How can a small protein grip a helical surface where greasy side chains lie among charged ones? Burying the former pays only if the latter keep water or find suitable partners. The target here is a tetratricopeptide repeat protein from an unclassified Limnospira, possibly just one domain of it.

Target sequence: DIQRNRGNWEEAERLYQQCLAIETELGDRAGMATSWGVLGDIQRNRGNWEEAERLYQQSLALRTELGDRSGMATSWGQLGDIQRNRGNWDEAERLYQQCLAIETELGDRSGMATSWGVLGDIQRNRGNWEEAERLYQQCLAIETELGDRS

The 68-residue starting minibinder: SREAQIRRLRRLAEQFEFDFRRLGVFDAFADDDDDDDDDDDYDPDELDARLGALIQLAEIQIRAYRAL

Backbone model:
């Protein structure tokens, strides 16, 4: 399974590098930003955190240039994930709060739930159990709403 | 149109981008197994399925791009 997963991550990388090449030729800058974000996720899951960070930053820079606020929130959350993996809890929290602010602006309930969940986890790791529970309750409230569908 | 299809496929790729990010974070917190190296943070079978879906999506995206 580990060997199979490694081959599949390499295949995904190859295909998204191909997507990126085509998007560059076509001038599809929104596609390029998405391809960089997906390549970042691939590198992060392979343990290549420095490369993932560079790819996320490239995606964020382009999404900022394009005014893609939803994509910017995604990129900030991904950069927060990198800082959390490094144990940089203060920086991860700052990045997740930026992500949450945009998700709130856009009414992205699913993203808000994710952001509250990860902020809760940061507080839990700091021993702030009461604040963590409060944040988890907000996450749960949204997920209950989304499960009800309207 | 092909352009509308490409926009839809891009949106799906963004969903996979978002989904990969959420998968490890949220599951890590549901069960307090943090003090071992278990991977209850993610379900290996679910991660494999999502990776397979991502590969299939990329192939469809490439075909759509080439049909332009």
């Amino acid at each position: 399974d580990i060997q199979r997963n490694r081959g599949n991550w390499e295949e995904a990388e190859r295909l998204y590098q191909q997507c990126l090449a085509i998007e560059t030729e076509l001038g599809d800058r929104a596609g390029m930003a998405t391809s960089w974000g997906v390549l970042g996720d691939i590198q992060r899951n392979r343990g290549n955190w420095e490369e993932a960070e560079r790819l996320y930053q490239q995606s964020l820079a382009l999404r900022t240039e394009l005014g893609d606020r939803s994509g910017m929130a995604t990129s900030w959350g991904q950069l927060g994930d990198i800082q959390r993996n490094r144990g940089n809890w203060d920086e991860a929290e700052r990045l997740y709060q930026q992500c949450l602010a945009i998700e709130t602006e856009l009414g992205d309930r699913s993203g808000m739930a994710t952001s509250w969940g990860v902020l809760g986890d940061i507080q839990r790791n700091r021993g702030n159990w009461e604040e963590a529970e409060r944040l988890y309750q907000q996450c749960l409230a949204i997920e209950t709403e989304l499960g009800d569908r309207s | 149109s092909r352009e509308a299809q490409i926009r839809r496929l891009r949106r799906l790729a963004e969903q996979f981008e978002f989904d990969f990010r959420r998968l490890g974070v949220f599951d890590a917190f549901a069960d307090d197994d943090d003090d071992d190296d278990d991977d209850d943070d993610y379900d290996p079978d679910e991660l494999d399925a999502r990776l397979g879906a991502l590969i299939q999506l990329a192939e469809i995206q490439i075909r759509a791009y080439r049909a332009l």

All structures and outcomes here are computed, not measured. Each mutant is built on the best design so far and compared with it. Substitutions are always in the binder, and the residues they touch are the target's.

Is D32A+Y65H beneficial? Asp32 has no steady partner, while Tyr65, in the binder's third helix, lies against Ile22, Glu23 and Leu26 and hydrogen-bonds to Glu23. No, it is predicted to be highly detrimental. His65 keeps the packing but loses the hydrogen bond, perhaps for lack of reach. Ala32 makes no lasting contact, though it could matter indirectly.

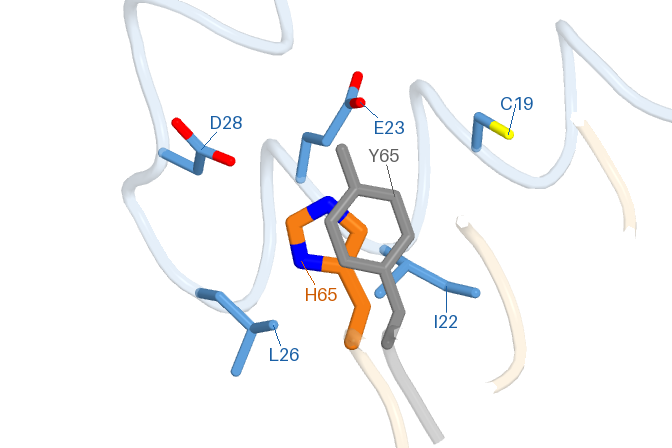
Y65H near the target's Ile22, Glu23 and Leu26, with the old side chain gray, the new one orange and target residues blue. Dashes in these pictures mark polar contacts in a single prediction; the text counts only contacts that most of the models share.

Does E14H+R21V+F26L+D32P give the target a stronger partner? In the binder's first helix, Glu14 hydrogen-bonds to Thr34, and Arg21 rests on Gly77, Gln78 and Asp81. Phe26 and Asp32 have no regular partners. No, a far weaker one is predicted. The mutant cannot be placed with confidence. Valine lacks arginine's reach and charge, and proline may disrupt the second helix.

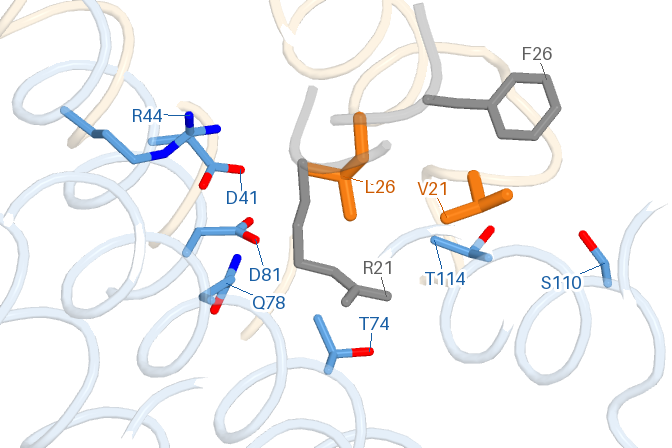
R21V and F26L overlaid on the earlier pose, near the target's Gln78 and Asp81.

Is E17D+R22K+F29I+L47F bad news for binding? Glu17, in the first helix, forms a salt bridge with Arg63 and a hydrogen bond with Gln78. Arg22 hydrogen-bonds to Ser110, Phe29 grazes Arg84, and Leu47 meets Trp9. Yes, predicted binding suffers. The shorter Asp17 keeps Gln78 but cedes Arg63 to the binder's Glu14 and sits near Asp41, where repulsion is likely. Lys22 also loses its hydrogen bond.

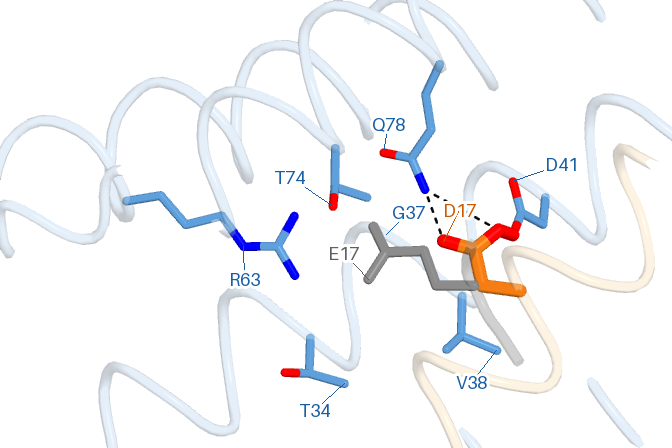
E17D with the target's Asp41, Arg63 and Gln78.

Can R21A+F29Y+D48Q+L57I be regarded as beneficial? Arg21 lies across Gly77, Gln78 and Asp81, while the other three only brush Arg84, Asn5 and Tyr16, respectively. No, the prediction is much worse. No reliable binding arrangement emerges. Removing the long, positive side chain beside Asp81 is the likeliest cause, though it is not tested alone.

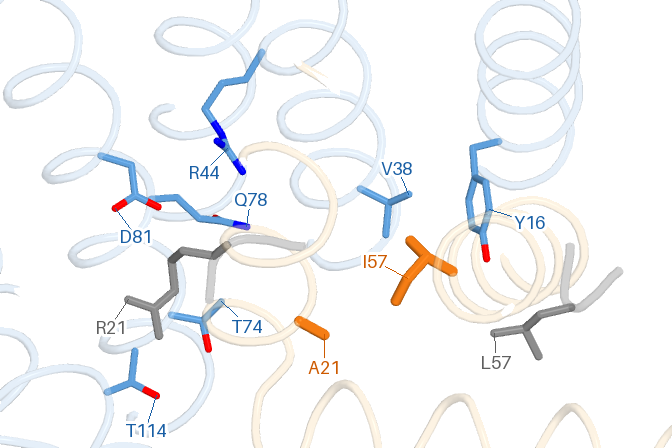
R21A and L57I overlaid on the earlier pose, with the target's Tyr16, Gln78 and Asp81.

Does F20R+D32W+D48H+A58Q make a stronger partner? Phe20 sits against Trp9 and Asp41, and Ala58 against Leu15 and Tyr16. Asp48 skims Asn5, and Asp32 has no partner. No, a much weaker one is expected. Its position on the target is uncertain, plausibly because two polar side chains now face largely hydrophobic surfaces.

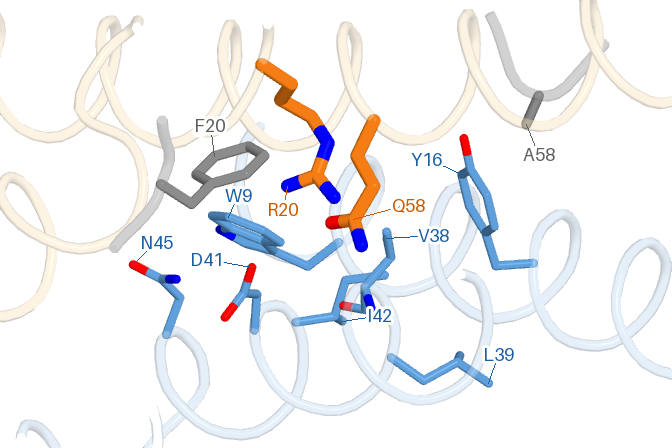
F20R and A58Q overlaid on the earlier pose, near the target's Trp9, Tyr16 and Asp41.

Is V25N+P44Q+L51I+Q61L bad news? Val25, in a loop, and Pro44 make no steady contacts. In the third helix, Leu51 meets Asn8 and Trp9, and Gln61 hydrogen-bonds to Tyr16. No, it is good news: predicted binding rises, and all four substitutions carry forward. The binder shifts, and Ile51 nestles against Trp9, Ala12 and Ile42. Asn25, Gln44 and Leu61 make only light contacts, while the binder's Phe18 takes over from Phe20 at Trp9. Better hydrophobic fit may outweigh the lost hydrogen bond, but no single substitution can claim the credit.

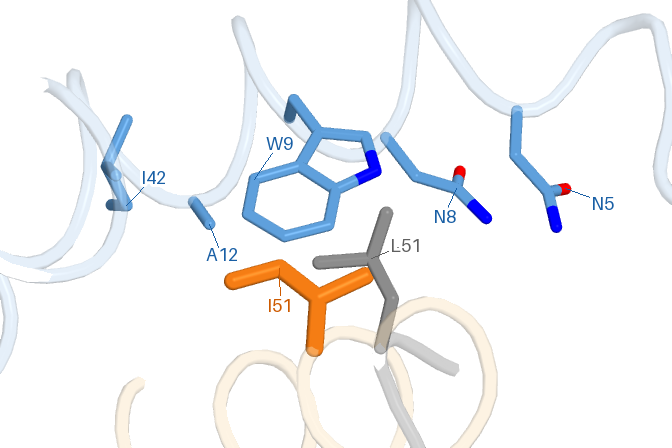
L51I among the target's Asn8, Trp9, Ala12 and Ile42.

Is F16L+A58I beneficial? Phe16, in the first helix, has no consistent partner, and Ala58, in the third, touches Leu15 and Tyr16. Yes, it is predicted to be beneficial, and this mutant becomes the best design so far. Leu16 reaches the target's Tyr16, and Ile58 adds Ala12 to its contacts. As the binder shifts again, its Phe20 regains Trp9 and its Glu17 gains Thr34 and Val38, although its Glu14 lets go of Thr34. The two aliphatic side chains probably fill the space around the tyrosine more snugly.

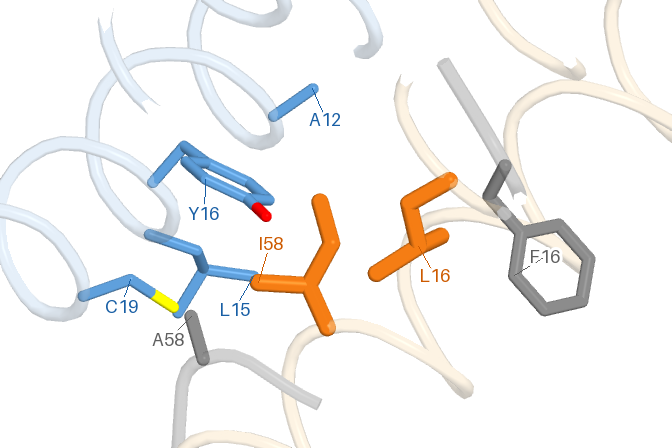
A58I and F16L with the target's Ala12, Leu15 and Tyr16.

Does F20H+R21Y+L47T+I58Y offer a stronger partner? Phe20 now contacts Trp9, Ala12, Val38, Asp41 and Ile42. Arg21 forms a salt bridge with Asp81 and hydrogen bonds involving backbone atoms with Asp41, Arg44 and Gly77. Leu47 grazes Asn5, and Ile58 covers Ala12, Leu15 and Tyr16. No, the modelled partner is far weaker. It finds no dependable placement, probably because three well-connected positions change in charge, polarity or size at once.

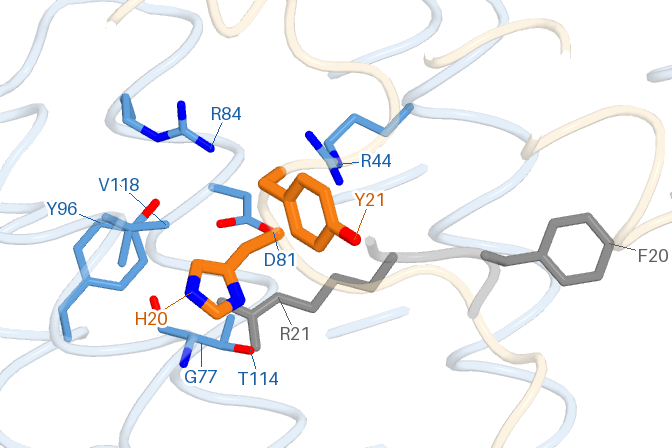
F20H and R21Y overlaid on the earlier pose, near the target's Arg44, Gly77 and Asp81.

Is A13I+R21Y+D48H+L61H bad news? Ala13 brushes Tyr16, Thr34 and Val38, and Leu61 rests on Cys19. Arg21 pairs with Asp81, and Asp48 with Arg4. Yes, computed binding suffers badly. The complex is too uncertain to show contacts, but both charge pairs lose their binder halves, which could explain the drop.

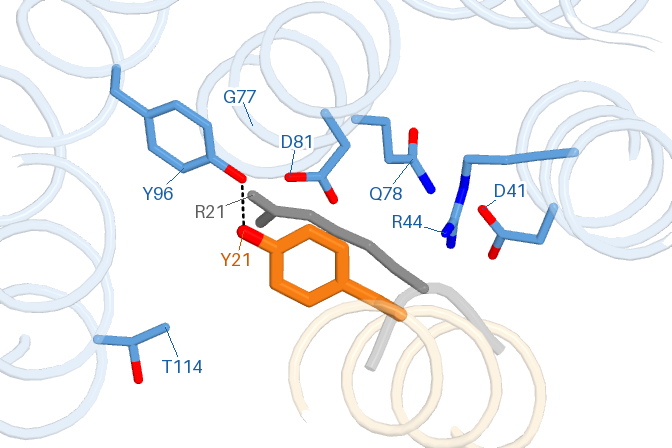
R21Y with the target's Asp41, Gly77, Gln78 and Asp81.

Does E17L+F18H+D48Y+I51M benefit the interface? Glu17 binds Arg63 and Gln78, and Phe18 skims Ser110 and Thr114. Asp48 pairs with Arg4, and Ile51 meets Asn8 and Trp9. No, it is predicted to do great harm. The binder moves, and Leu17 settles against Trp9, Val38, Asp41 and Ile42. Met51 keeps the same partners, but both salt bridges vanish. Added grease apparently cannot replace them.

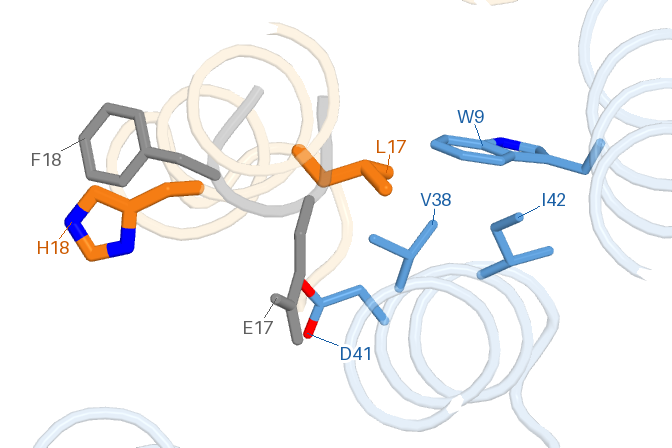
E17L and F18H, with the old binder overlaid on the new pose, near the target's Trp9, Val38, Asp41 and Ile42.

Does E17Q+F29A give a stronger partner? Besides binding Arg63 and Gln78, Glu17 lies along Thr34, Gly37, Val38 and Thr74. Phe29 has no steady contact. No, a far weaker one is predicted. Gln17 hydrogen-bonds to the backbone of Gly37 instead, Ala29 meets Arg84, and the shifted binder loses packing at Leu16 and Phe20. Glutamine has glutamate's length without its charge, which suggests that the charge helps hold the helix in register.

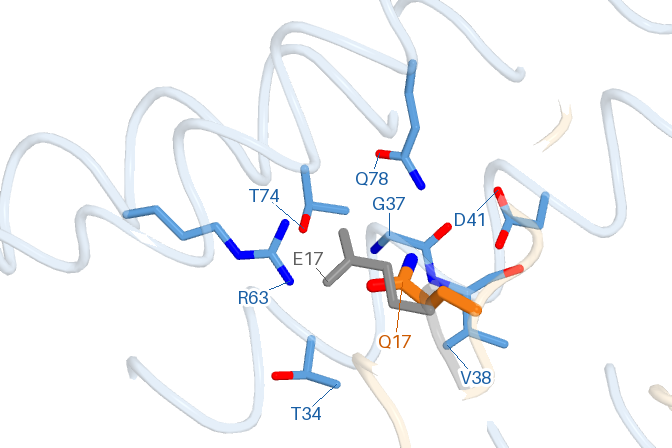
E17Q with the target's Gly37, Arg63 and Gln78.

Is L16W+D48I bad news for binding? Leu16 leans on the target's Tyr16, and Asp48 forms its salt bridge with Arg4. Yes, predicted binding falls steeply. No trustworthy pose remains. Tryptophan may be too bulky here, and isoleucine cannot pair with arginine, so either could be responsible.

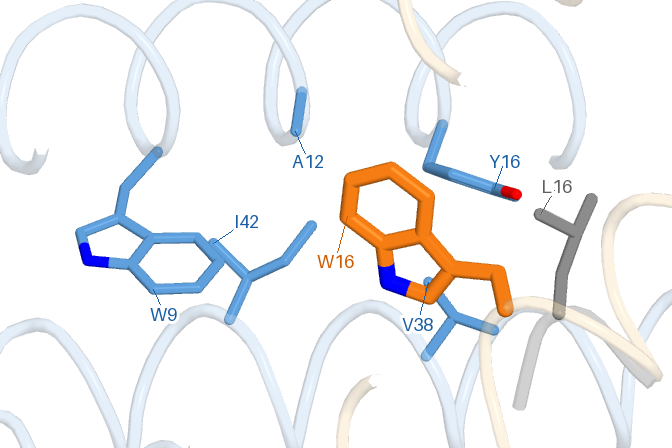
L16W among the target's Trp9, Tyr16, Val38 and Ile42.

Can D40M+I58W be considered beneficial? Asp40 has no lasting partner, while Ile58 sits on Ala12, Leu15 and Tyr16. No, it is expected to be very detrimental. Met40 finds no partner either. Trp58 reaches farther, to Val38 and Ile42, but the binder's Leu16 loses Tyr16 and its Phe20 loses Ala12 and Ile42. The large ring seems to crowd out its own neighbors.

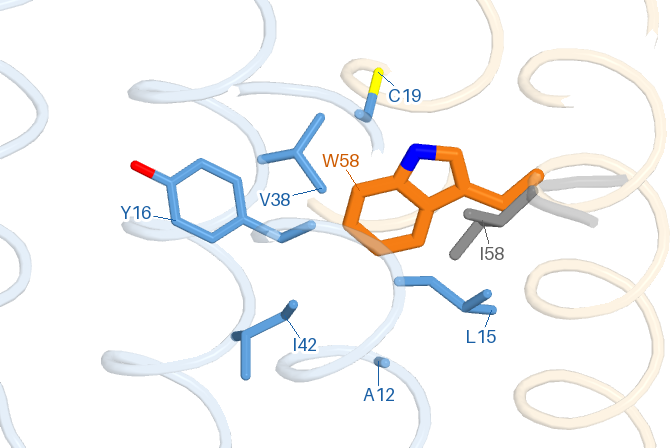
I58W with the target's Ala12, Leu15, Tyr16, Val38 and Ile42.

Does L16A+F18R make a stronger partner? Leu16 contacts the target's Tyr16, and Phe18 only skims Ser110 and Thr114. No, the computed partner is much weaker. Ala16 merely grazes Tyr16 and Val38, and Arg18 has no steady contact. Alanine probably leaves a gap that leucine fills, although the arginine may also contribute.

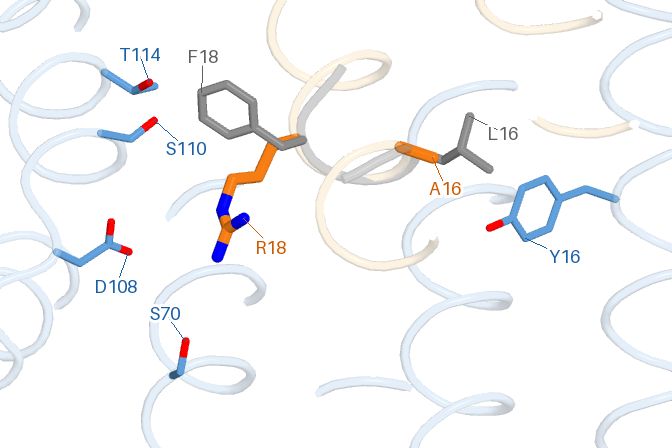
L16A and F18R with the target's Tyr16, Ser110 and Thr114.

Is R2N+F18I+R66K+L68M bad news? Arg2 and Leu68 lightly touch Leu26, Phe18 brushes Ser110 and Thr114, and Arg66 hydrogen-bonds to Gln18. Yes, predicted binding suffers greatly. Lys66 trades its hydrogen bond for contact with Ile22. Elsewhere, the binder's Arg21 loses its bonds to Asp41 and Gly77, and its Glu17 sits near the like-charged Asp41. These peripheral changes may unsettle the central polar contacts, though how is unclear.

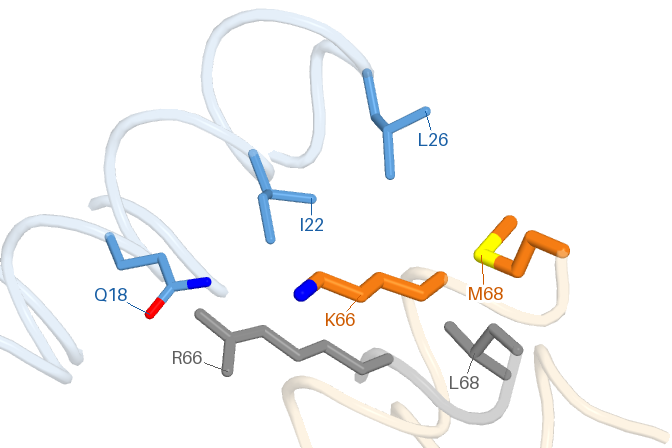
R66K and L68M, with the old binder overlaid on the new pose, near the target's Gln18, Ile22 and Leu26.

Is D45S+I55F beneficial? In the third helix, Asp45 forms a salt bridge with Arg4, and Ile55 lies against Asn8, Glu11 and Ala12. No, it is predicted to be strongly detrimental. Ser45 loses Arg4, while Phe55 gains no new partners and the binder's Glu59 leaves Leu15. The missing charge pair is a plausible cause, perhaps with an awkward fit for the ring.

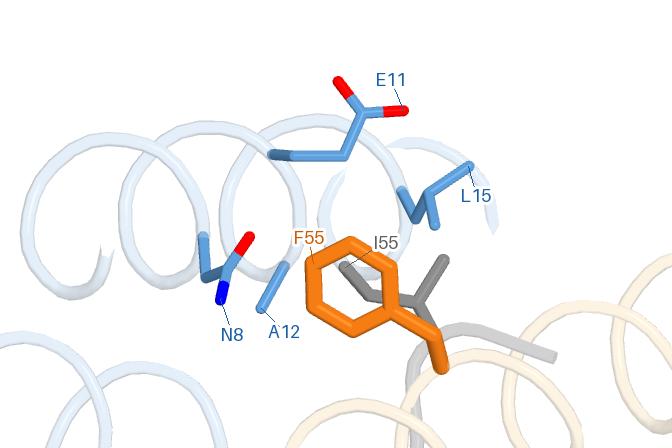
I55F with the target's Asn8, Glu11, Ala12 and Leu15.

Does E17Q+R21Y+A28K+L61V offer a stronger partner? Glu17 and Arg21 pair with Arg63 and Asp81, respectively. Ala28 grazes Asp121, and Leu61 meets Cys19. No, a far weaker one is expected. Its docking cannot be pinned down, which fits the removal of both central salt bridges.

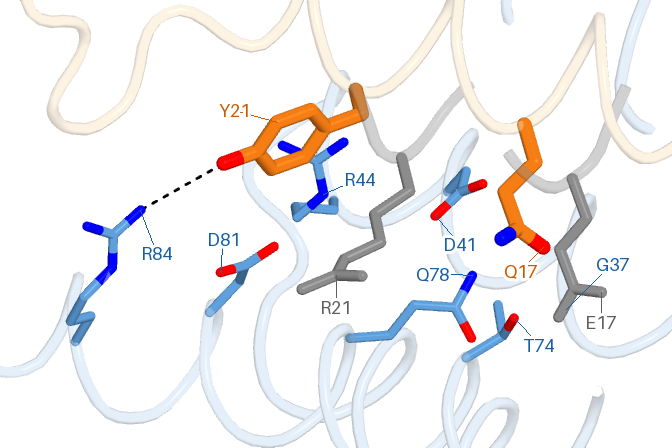
E17Q and R21Y with the target's Gly37, Gln78 and Asp81.

Is N25V+Q44D+I51L+I58G bad news? Asn25 now hydrogen-bonds to Arg44, Asp81 and Arg84, and Gln44 brushes Asn5. Ile51 meets Asn8 and Trp9, and Ile58 covers Ala12, Leu15 and Tyr16. Yes, modelled binding suffers. Val25 exchanges its hydrogen bonds for contact with Val118, and Leu51 keeps the same partners. Gly58 makes only a backbone hydrogen bond to Tyr16, and the shifted binder loses the packing of Leu16. Both the polar and the hydrophobic losses probably count.

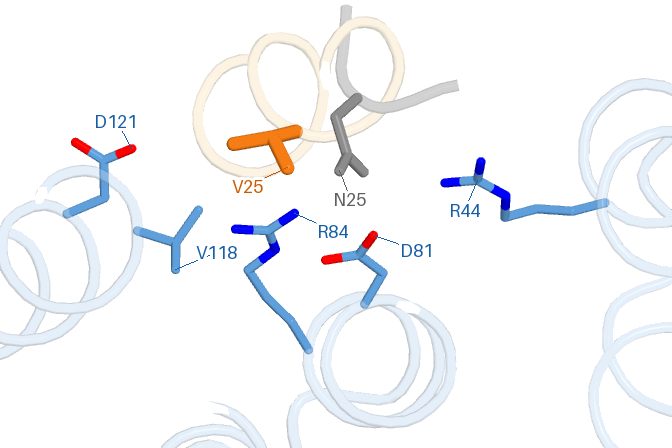
N25V with the target's Arg44, Asp81, Arg84 and Val118.

The overall best design carries F16L+V25N+P44Q+L51I+A58I+Q61L. It is predicted to be far better than the start, with a confidently modelled interface.

Final sequence: SREAQIRRLRRLAEQLEFDFRRLGNFDAFADDDDDDDDDDDYDQDELDARIGALIQLIEILIRAYRAL

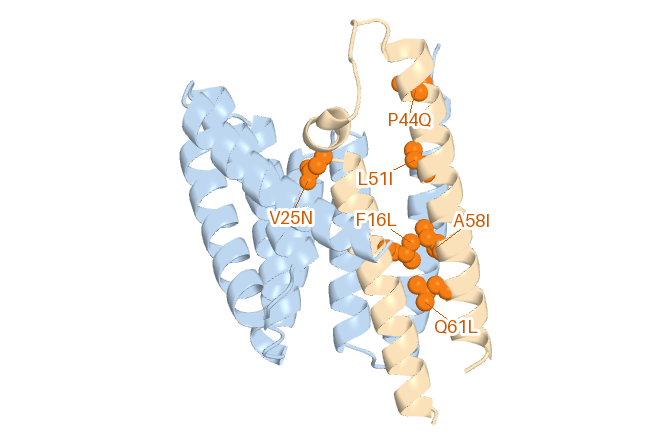
The final complex, with the target pale blue, the binder pale orange and side chains that differ from the start as orange spheres.

What does this target want? The predictions favor close hydrophobic packing over its Trp9, Ala12, Leu15, Tyr16, Val38 and Ile42. The binder supplies this with an aromatic Phe20 and the medium-sized aliphatic Leu16, Ile51, Ile55 and Ile58. Its Leu61, Ile62 and Tyr65 extend the contact toward the target's Cys19, Ile22 and Leu26, with the tyrosine also hydrogen-bonding to Glu23.

Around that patch, the predictions favor matched polar partners: Glu17 for the target's Arg63 and Gln78, Arg21 for its Asp81, Asn25 for its Arg44, Asp81 and Arg84, and Asp45 and Asp48 for its Arg4. They disfavor shortening or neutralizing Glu17, replacing Arg21, making position 20 polar, and putting tryptophan at 16 or 58. Shrinking Leu16 or Ile58 also fares poorly. Since every mutant changes several residues, these preferences are inferences, best supported where a pattern recurs.